# Editing a nanobody against a Bacteroidota DUF3806 protein

The target, a DUF3806 domain-containing protein from Bacteroidota: MEKFTVKELENKFENFIFNIDDYLESIQNKAKSQDLDFDLSIKSVDLIEKYIVNNDITIENDDYNDLSAYLGEVVRKKIKNAQWKCNLDKENNSIYYGFPVIEGHSTEGILLSPFHLIKAFILCKKERLLLGAIENQINPELIDWSDFPTEK

The starting nanobody: DVQLVESGGGLVQPGGSLRLSCAASGRRIRSREMGWFRQAPGKEREFVVAIDAIGVTYDAVSLEGRFTISRDNAKNTVYLQINSLRPEDTAVYYCASGSLQFFQYIRDEESYKYWGQGTLVTVSS

A model of the two together, with the target as the first chain:
Amino acid sequence: MEKFTVKELENKFENFIFNIDDYLESIQNKAKSQDLDFDLSIKSVDLIEKYIVNNDITIENDDYNDLSAYLGEVVRKKIKNAQWKCNLDKENNSIYYGFPVIEGHSTEGILLSPFHLIKAFILCKKERLLLGAIENQINPELIDWSDFPTEK
Amino acid sequence: DVQLVESGGGLVQPGGSLRLSCAASGRRIRSREMGWFRQAPGKEREFVVAIDAIGVTYDAVSLEGRFTISRDNAKNTVYLQINSLRPEDTAVYYCASGSLQFFQYIRDEESYKYWGQGTLVTVSS
């Protein structure tokens, strides 16, 4: 991301958002063919992990983009005030610089980076890493907890 | 599946202009990144110009702005306007399409999944 100007990063972000329904349709169809229902529910977050393992997904695979978009959309749709933004903060969130992130899902200033979370699971395969990350950041006052799994 | 068919190639004189068309079928090109590449005899295929999903255009700097891309979503067609033609512009010109992933670079041919068969432009010396 450091090789891009701020304007180029903003363009890449705008294109990502513009294409996001296509990314979702693509990954939802692929998951459905494997009997994984990517229905945009909080519980479907665990199914992302199953998909990654079943298909040996790497960060070089096109599905990395689509899974990251899907995770972000689950958070945006299910968590009040959550929204996408292009992170241009080099000082406090430099690891996420230039990436699409979610804000508003937690206390002010906390970002959730779907790309970095999906990458973390790809690399370590820790079971329930994605849902755990979401649960650790969510402001409980903003969500109906009935969508969350109580025991796995 | 997307099918791309280029047309408009032919023999032209140096200094002339030519407009290539790329008709897409099987899927709408609205919201898709579209690019033009070319391959001269004995050379690798090279990037010419592209238009992204939001309408921003990208040029190969070495081509000095002589190549302009436009998109007509109603006709599902992309155009390449070539001005001030030179003998070194002689090449097969390819149209390419993709919904580029966030990390993909619009100038890289590897970012595009769908390709036309190409149209030959010959610039007489």

The site is mostly helical. The binder's CDR1 and CDR2 meet target Glu14, Asn15, Phe18 and Asn19. CDR3 reaches an acidic patch around target Asp62 and a largely hydrophobic cluster that includes target Met1, Phe16, Phe99, Pro100 and Phe115.

All structures and binding changes here come from computational predictions, not measurements. Each mutant is made from and compared with the working design, the best one so far.

## 1. A53P/Q101R

Binder Ala53 lies against target Phe18 and hydrogen-bonds through its backbone to Asn15, while binder Gln101 rests on target Asp62 and Asn65. The edits are predicted to render the binder less potent and are dropped. The pose shifts, Arg101 pairs with target Glu60, and Pro53 touches Asn15 without the hydrogen bond. Proline's constrained backbone may be responsible, but so may the new charge.

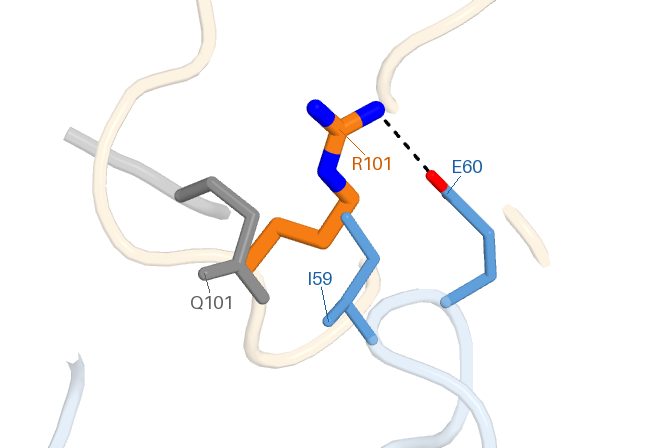
Q101R near target Ile59 and Glu60, with the old binder laid onto the new pose (old side chain gray, new orange, target residues blue). Dashes in these pictures mark polar contacts in a single prediction; the text goes by what most predictions agree on, which may be fewer bonds.

## 2. I29P/L100F

Binder Ile29 has no lasting target contact, and Leu100 bonds through its backbone to target Tyr23. Following I29P/L100F, predicted binding is enhanced, and this becomes the working design. Pro29 stays off the target, Phe100 keeps the backbone bond, and binder Gln101 gains a hydrogen bond to target Asp66. Either edit might act indirectly through loop shape.

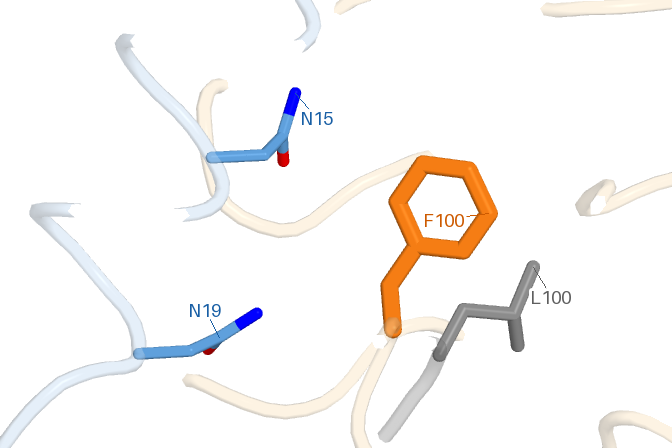
L100F beside target Asn15 and Asn19.

## 3. I54V

Ile54 in CDR2 lies across target Glu14, Asn15 and Phe18. The binder bearing I54V underperforms the working design in the prediction, so isoleucine stays. Valine no longer reaches Asn15, and binder Gln101 loses its bond to target Asp66. Being one carbon shorter, valine probably covers this helix less well.

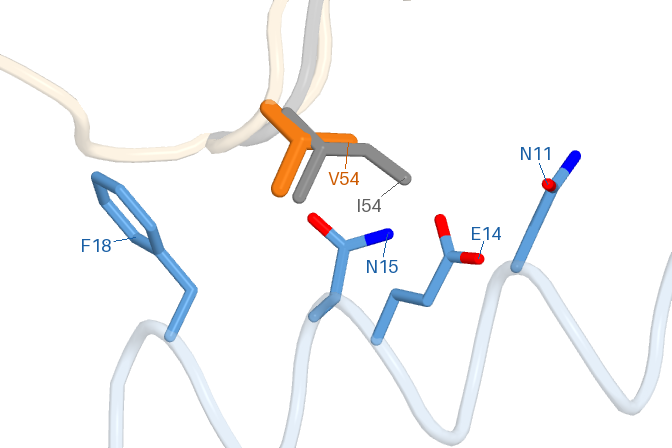
I54V facing target Glu14, Asn15 and Phe18.

## 4. S99R

Ser99 in CDR3 only grazes target Asp22. As a variant of the working design, S99R is a stronger predicted binder and is carried forward. Arg99 forms a salt bridge with target Asp66, apparently supplying both the length and the charge to use this acidic patch.

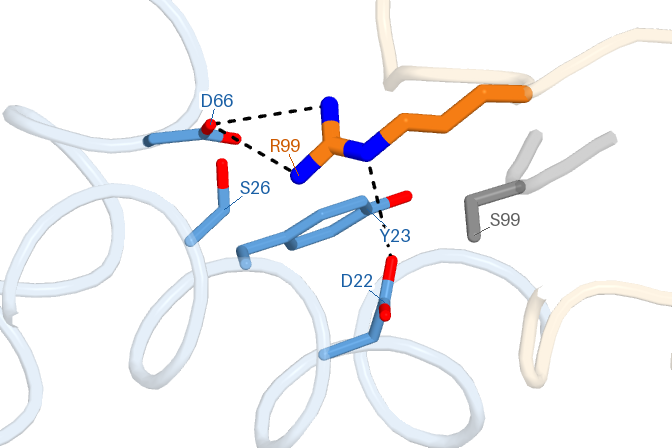
S99R among target Asp22, Tyr23, Ser26 and Asp66.

## 5. D52H

Asp52 in CDR2 sits against target Asn15 and hydrogen-bonds to it. With D52H, computed affinity falls sharply, and the edit is discarded. Histidine hardly meets Asn15, and binder Ala53 and Ile54 lose their contacts with it too. The ring likely disturbs a close polar fit, for which new contacts, including those to target Asn11, do not compensate.

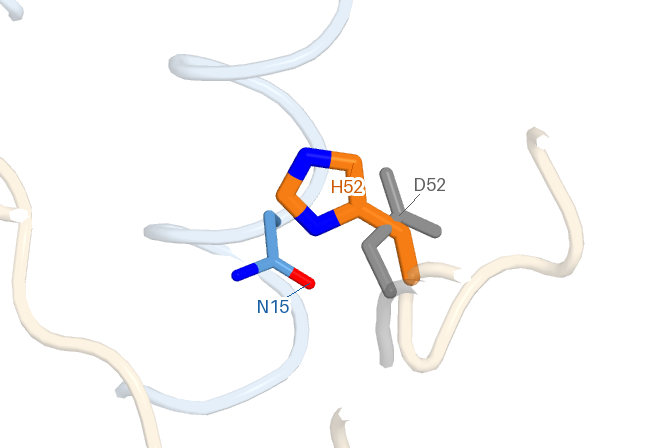
D52H next to target Asn15.

## 6. F102L

Phe102 in CDR3 nestles among target Met1, Lys12, Phe16, Phe99, Pro100 and Phe115, with backbone bonds to Lys12 and Asn65. In this model, F102L appears to leave the binder far worse at binding, so phenylalanine stays. The mutant cannot be placed reliably. Leucine is hydrophobic but may lack the broad ring surface this cluster suits.

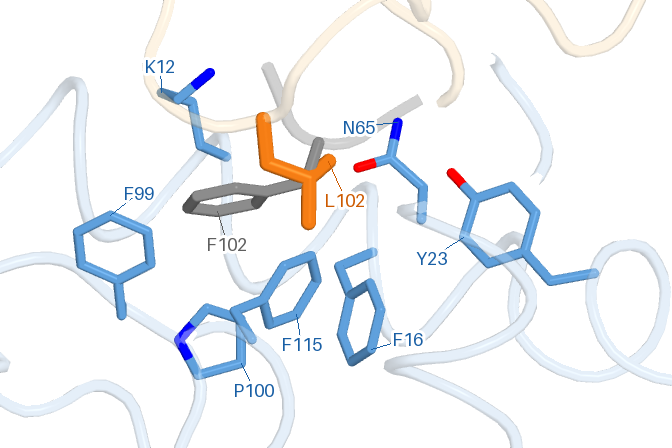
F102L with target Lys12, Phe16, Phe99, Pro100 and Phe115.

## 7. Y58N/R99N

Tyr58 in CDR2 brushes target Asn11, and binder Arg99 pairs with target Asp66. Y58N/R99N renders the binder less potent in the prediction and is set aside. Neither asparagine holds a target contact. Losing the salt bridge is a plausible cause, given mutant 4, though Y58N may contribute.

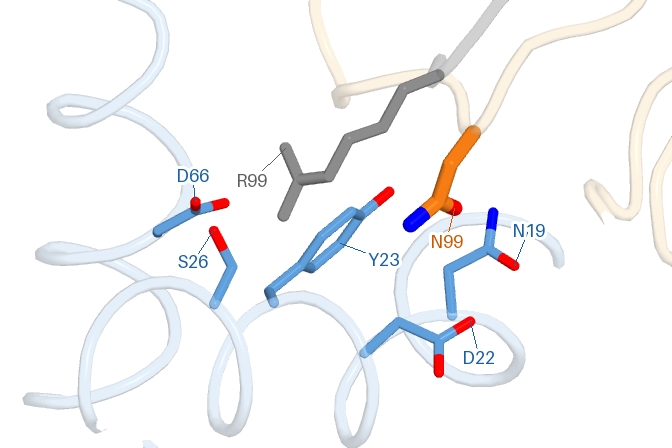
R99N near target Asp22, Tyr23 and Asp66.

## 8. R30G/F102I

Arg30 in CDR1 skims target Asp21 and Asp22, while binder Phe102 occupies the hydrophobic cluster. Following these edits, modelled binding is reduced, and neither is kept. Ile102 loses target Phe16, Phe99 and the bond to Asn65, although binder Arg32 gains a salt bridge to target Asp22. Poorer filling of the cluster may explain this, but glycine could also loosen CDR1.

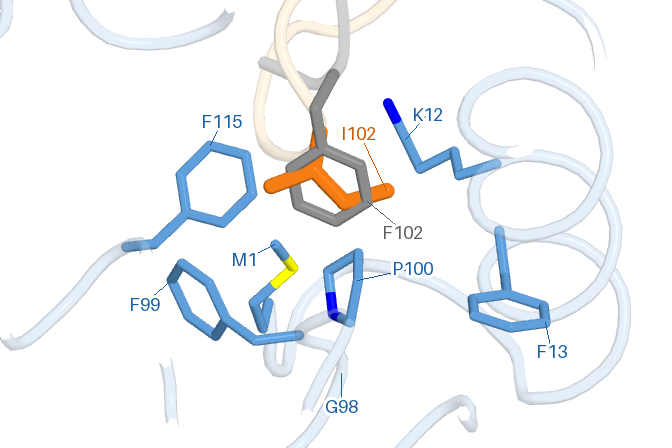
F102I among target Met1, Lys12, Pro100 and Phe115.

## 9. S31T/F102H

Ser31 in CDR1 lightly meets target Asn19 and Asp22, and binder Phe102 contacts the cluster's aromatic rings. The binder bearing S31T/F102H is predicted to underperform the working design, which stands. Thr31 makes no stable contact. His102 bonds to the backbone of target Gly98 but loses Phe16, Phe99 and Phe115, suggesting that a small polar ring replaces phenyl poorly.

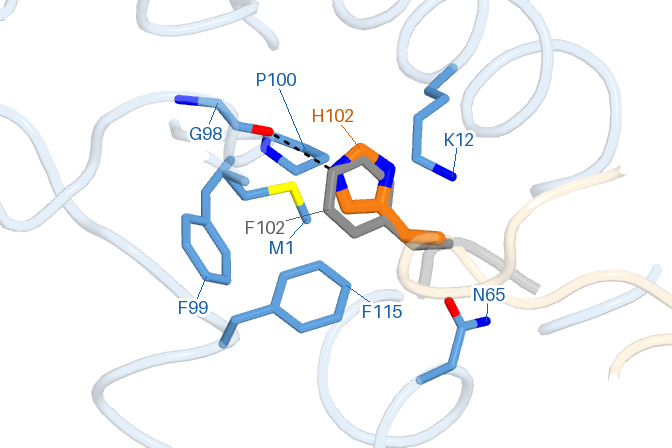
F102H with target Met1, Lys12, Gly98 and Pro100.

## 10. R99K/K113Q

Binder Arg99 bridges to target Asp66, while Lys113 in CDR3 now has no regular partner. With R99K/K113Q, predicted affinity falls steeply, and both edits are dropped. Yet Lys99 keeps the bridge and adds contact with target Tyr23, and Gln113 grazes target Asp62. These contacts do not explain the loss.

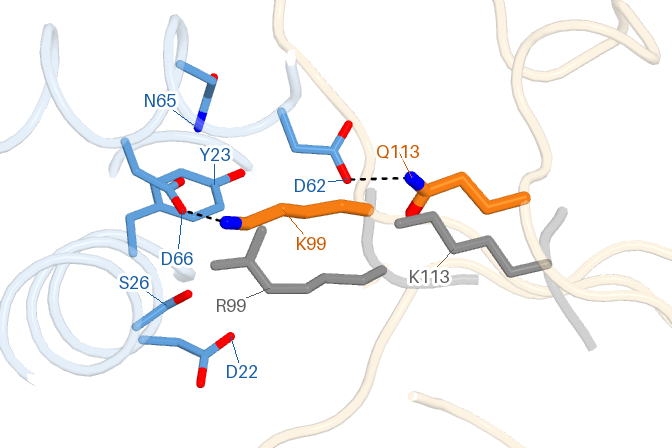
R99K/K113Q near target Tyr23, Asp62 and Asp66.

## 11. A53F/F102L

Binder Ala53 meets target Asn15 and Phe18, and binder Phe102 fills the cluster. In this model, the pair appears to leave the binder much worse at binding and is discarded. No dependable pose emerges. F102L does that alone, so we learn little about A53F.

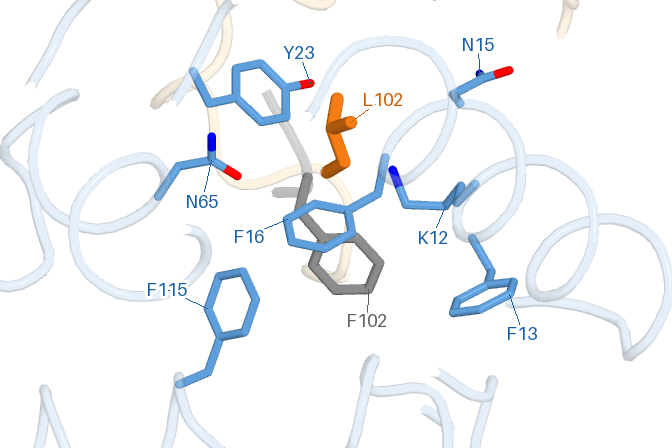
F102L with target Lys12, Phe13, Phe16 and Phe115.

## 12. E33T/K113N

Glu33 in CDR1 hydrogen-bonds to target Asn19, whereas binder Lys113 has no persistent contact. E33T/K113N is predicted to render the binder far less potent and is not kept. Neither new residue engages the target, the pose shifts, and binder Asp52 and Ala53 lose their bonds to target Asn15. Glu33 may help hold the binder in register, though its edit is not isolated.

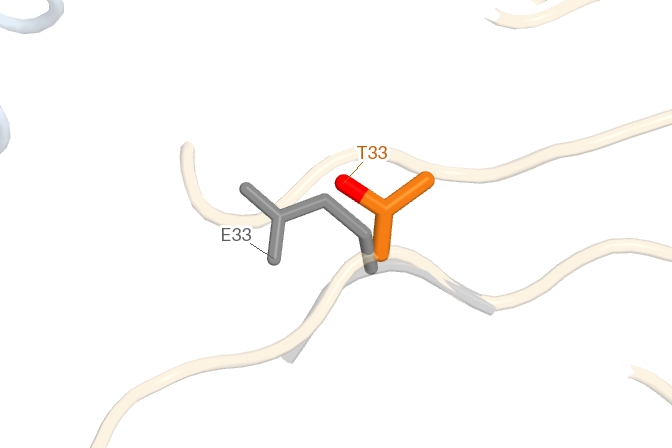
E33T, with the old binder laid onto the new pose and no target residue near enough to draw.

## 13. F102D

Binder Phe102 sits against target Met1, Pro100 and the neighbouring phenylalanines. Following F102D, computed binding is greatly reduced, and the working design stands. The binder's placement becomes uncertain, probably because stripping water from a carboxylate is costly in such nonpolar surroundings.

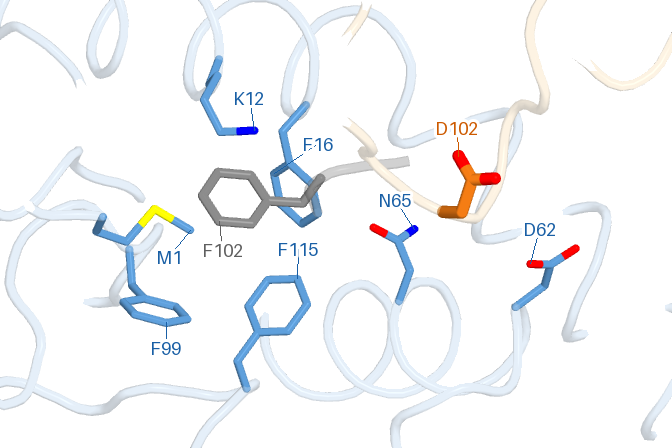
F102D laid onto the earlier pose, near target Met1, Phe16, Phe99 and Phe115.

## 14. S31T/I54F

Binder Ser31 brushes target Asn19 and Asp22. Binder Ile54 covers target Glu14, Asn15 and Phe18, with a backbone bond to Asn15. The mutant underperforms the working design by a wide predicted margin and is dropped. Thr31 has no lasting contact, and Phe54 keeps the same neighbours but loses the bond. The bulkier ring may displace the backbone, although S31T could share the blame.

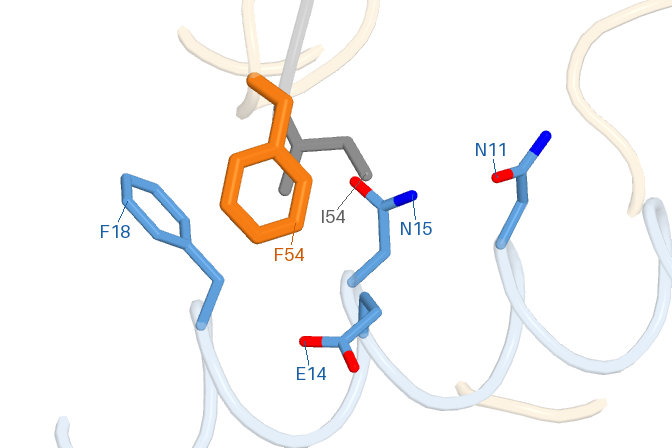
I54F facing target Glu14, Asn15 and Phe18.

## 15. F102E

Alongside its nonpolar partners, binder Phe102 touches target Lys12. As a variant of the working design, F102E is a far weaker predicted binder and is rejected. It has no trustworthy pose. As with aspartate, the nearby lysine seems insufficient to make an acid acceptable here.

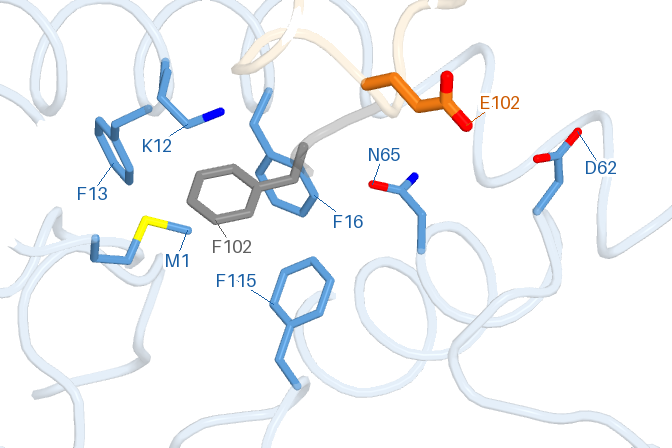
F102E laid onto the earlier pose, near target Lys12, Phe16 and Phe115.

## 16. E33D/V56I

Binder Glu33 bonds to target Asn19, and Val56 in CDR2 just reaches target Asn11. With E33D/V56I, expected affinity falls markedly, so neither edit stays. Ile56 gains contact with target Phe4 and Glu8, but Asp33 loses Asn19. The charge is conserved, so reach may be what matters at position 33, though V56I cannot be excluded.

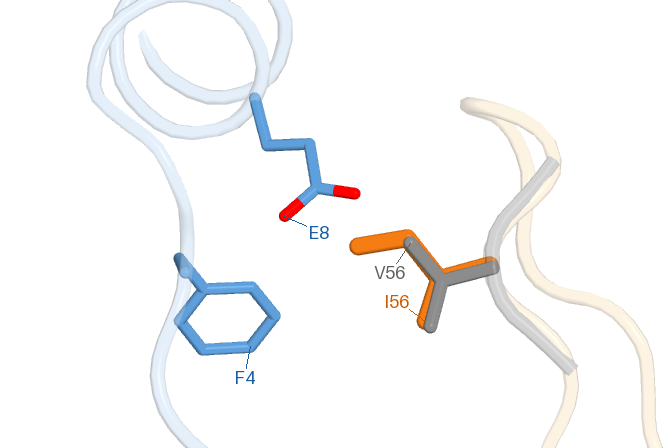
V56I near target Phe4 and Glu8, with the old binder laid onto the new pose.

## 17. R28K/Q101T

Arg28 in CDR1 has no regular target partner. Binder Gln101 rests on target Asp62 and Asn65, bonding to Asp66 and the Asp62 backbone. In this model, R28K/Q101T appears to leave the binder better at binding, and both edits join the working design. Lys28 remains free, while Thr101 keeps the packing without those bonds. The contacts offer no clear reason for the gain.

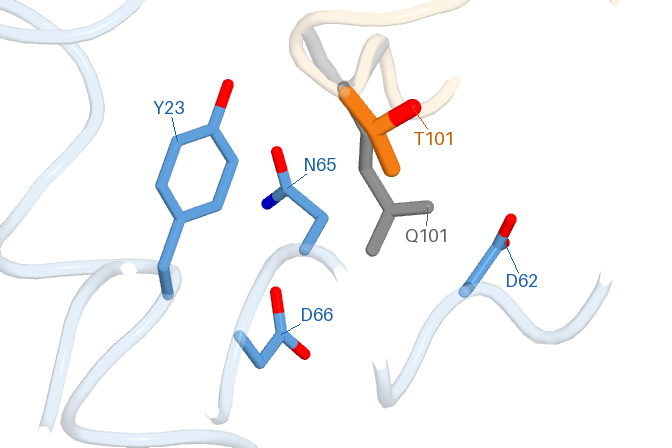
Q101T beside target Asp62, Asn65 and Asp66.

## 18. D52Y/T101R

Binder Asp52 bonds to target Asn15, and binder Thr101 lies against target Asp62 and Asn65. D52Y/T101R is predicted to render the binder less potent and is dropped. Tyr52 touches Asn15 without the hydrogen bond. Arg101 bridges to target Asp62 and Asp66, but binder Arg99 loses its bridge and Glu33 its bond to target Asn19. The arginines may compete, or tyrosine may upset the polar network.

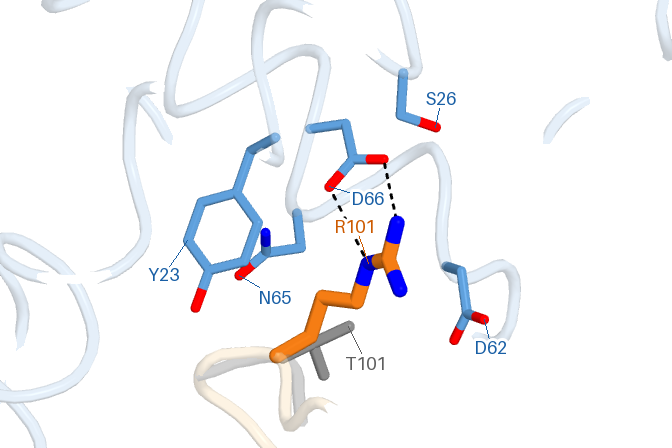
T101R among target Tyr23, Asp62, Asn65 and Asp66.

## What this target wants

The best design carries R28K/I29P/S99R/L100F/Q101T and is predicted to bind far better than the start, with a confidently modelled interface.

Its sequence: DVQLVESGGGLVQPGGSLRLSCAASGRKPRSREMGWFRQAPGKEREFVVAIDAIGVTYDAVSLEGRFTISRDNAKNTVYLQINSLRPEDTAVYYCASGRFTFFQYIRDEESYKYWGQGTLVTVSS

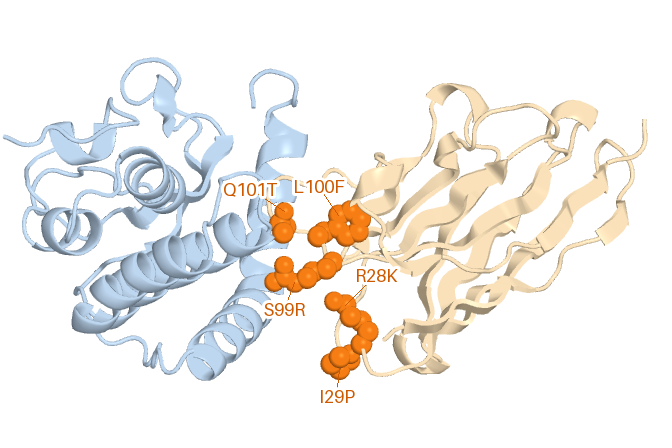
The final complex, with the target pale blue, the binder pale orange and side chains changed from the start as orange spheres.

The predictions favor phenylalanine at binder position 102, seated in the target's hydrophobic cluster with binder Phe103 alongside. Leucine and acids are heavily penalized there, and mutants containing isoleucine or histidine also lose ground.

At the acidic patch they favor binder Arg99 reaching target Asp66, the only gain traced to a single edit. Binder Thr101 and Phe100 suit the neighbouring positions, though each arrives with a CDR1 edit. Both mutants with arginine at 101 fare worse despite new salt bridges.

Along the target helix bearing Asn15, Phe18 and Asn19, they favor the binder's original fit: a long hydrogen-bond acceptor at Glu33, a short one at Asp52, small Ala53 and medium-sized, hydrophobic Ile54. Much of this evidence comes from paired edits, but it argues against shortening residue 33, putting a ring at 52, or making 54 smaller or bulkier.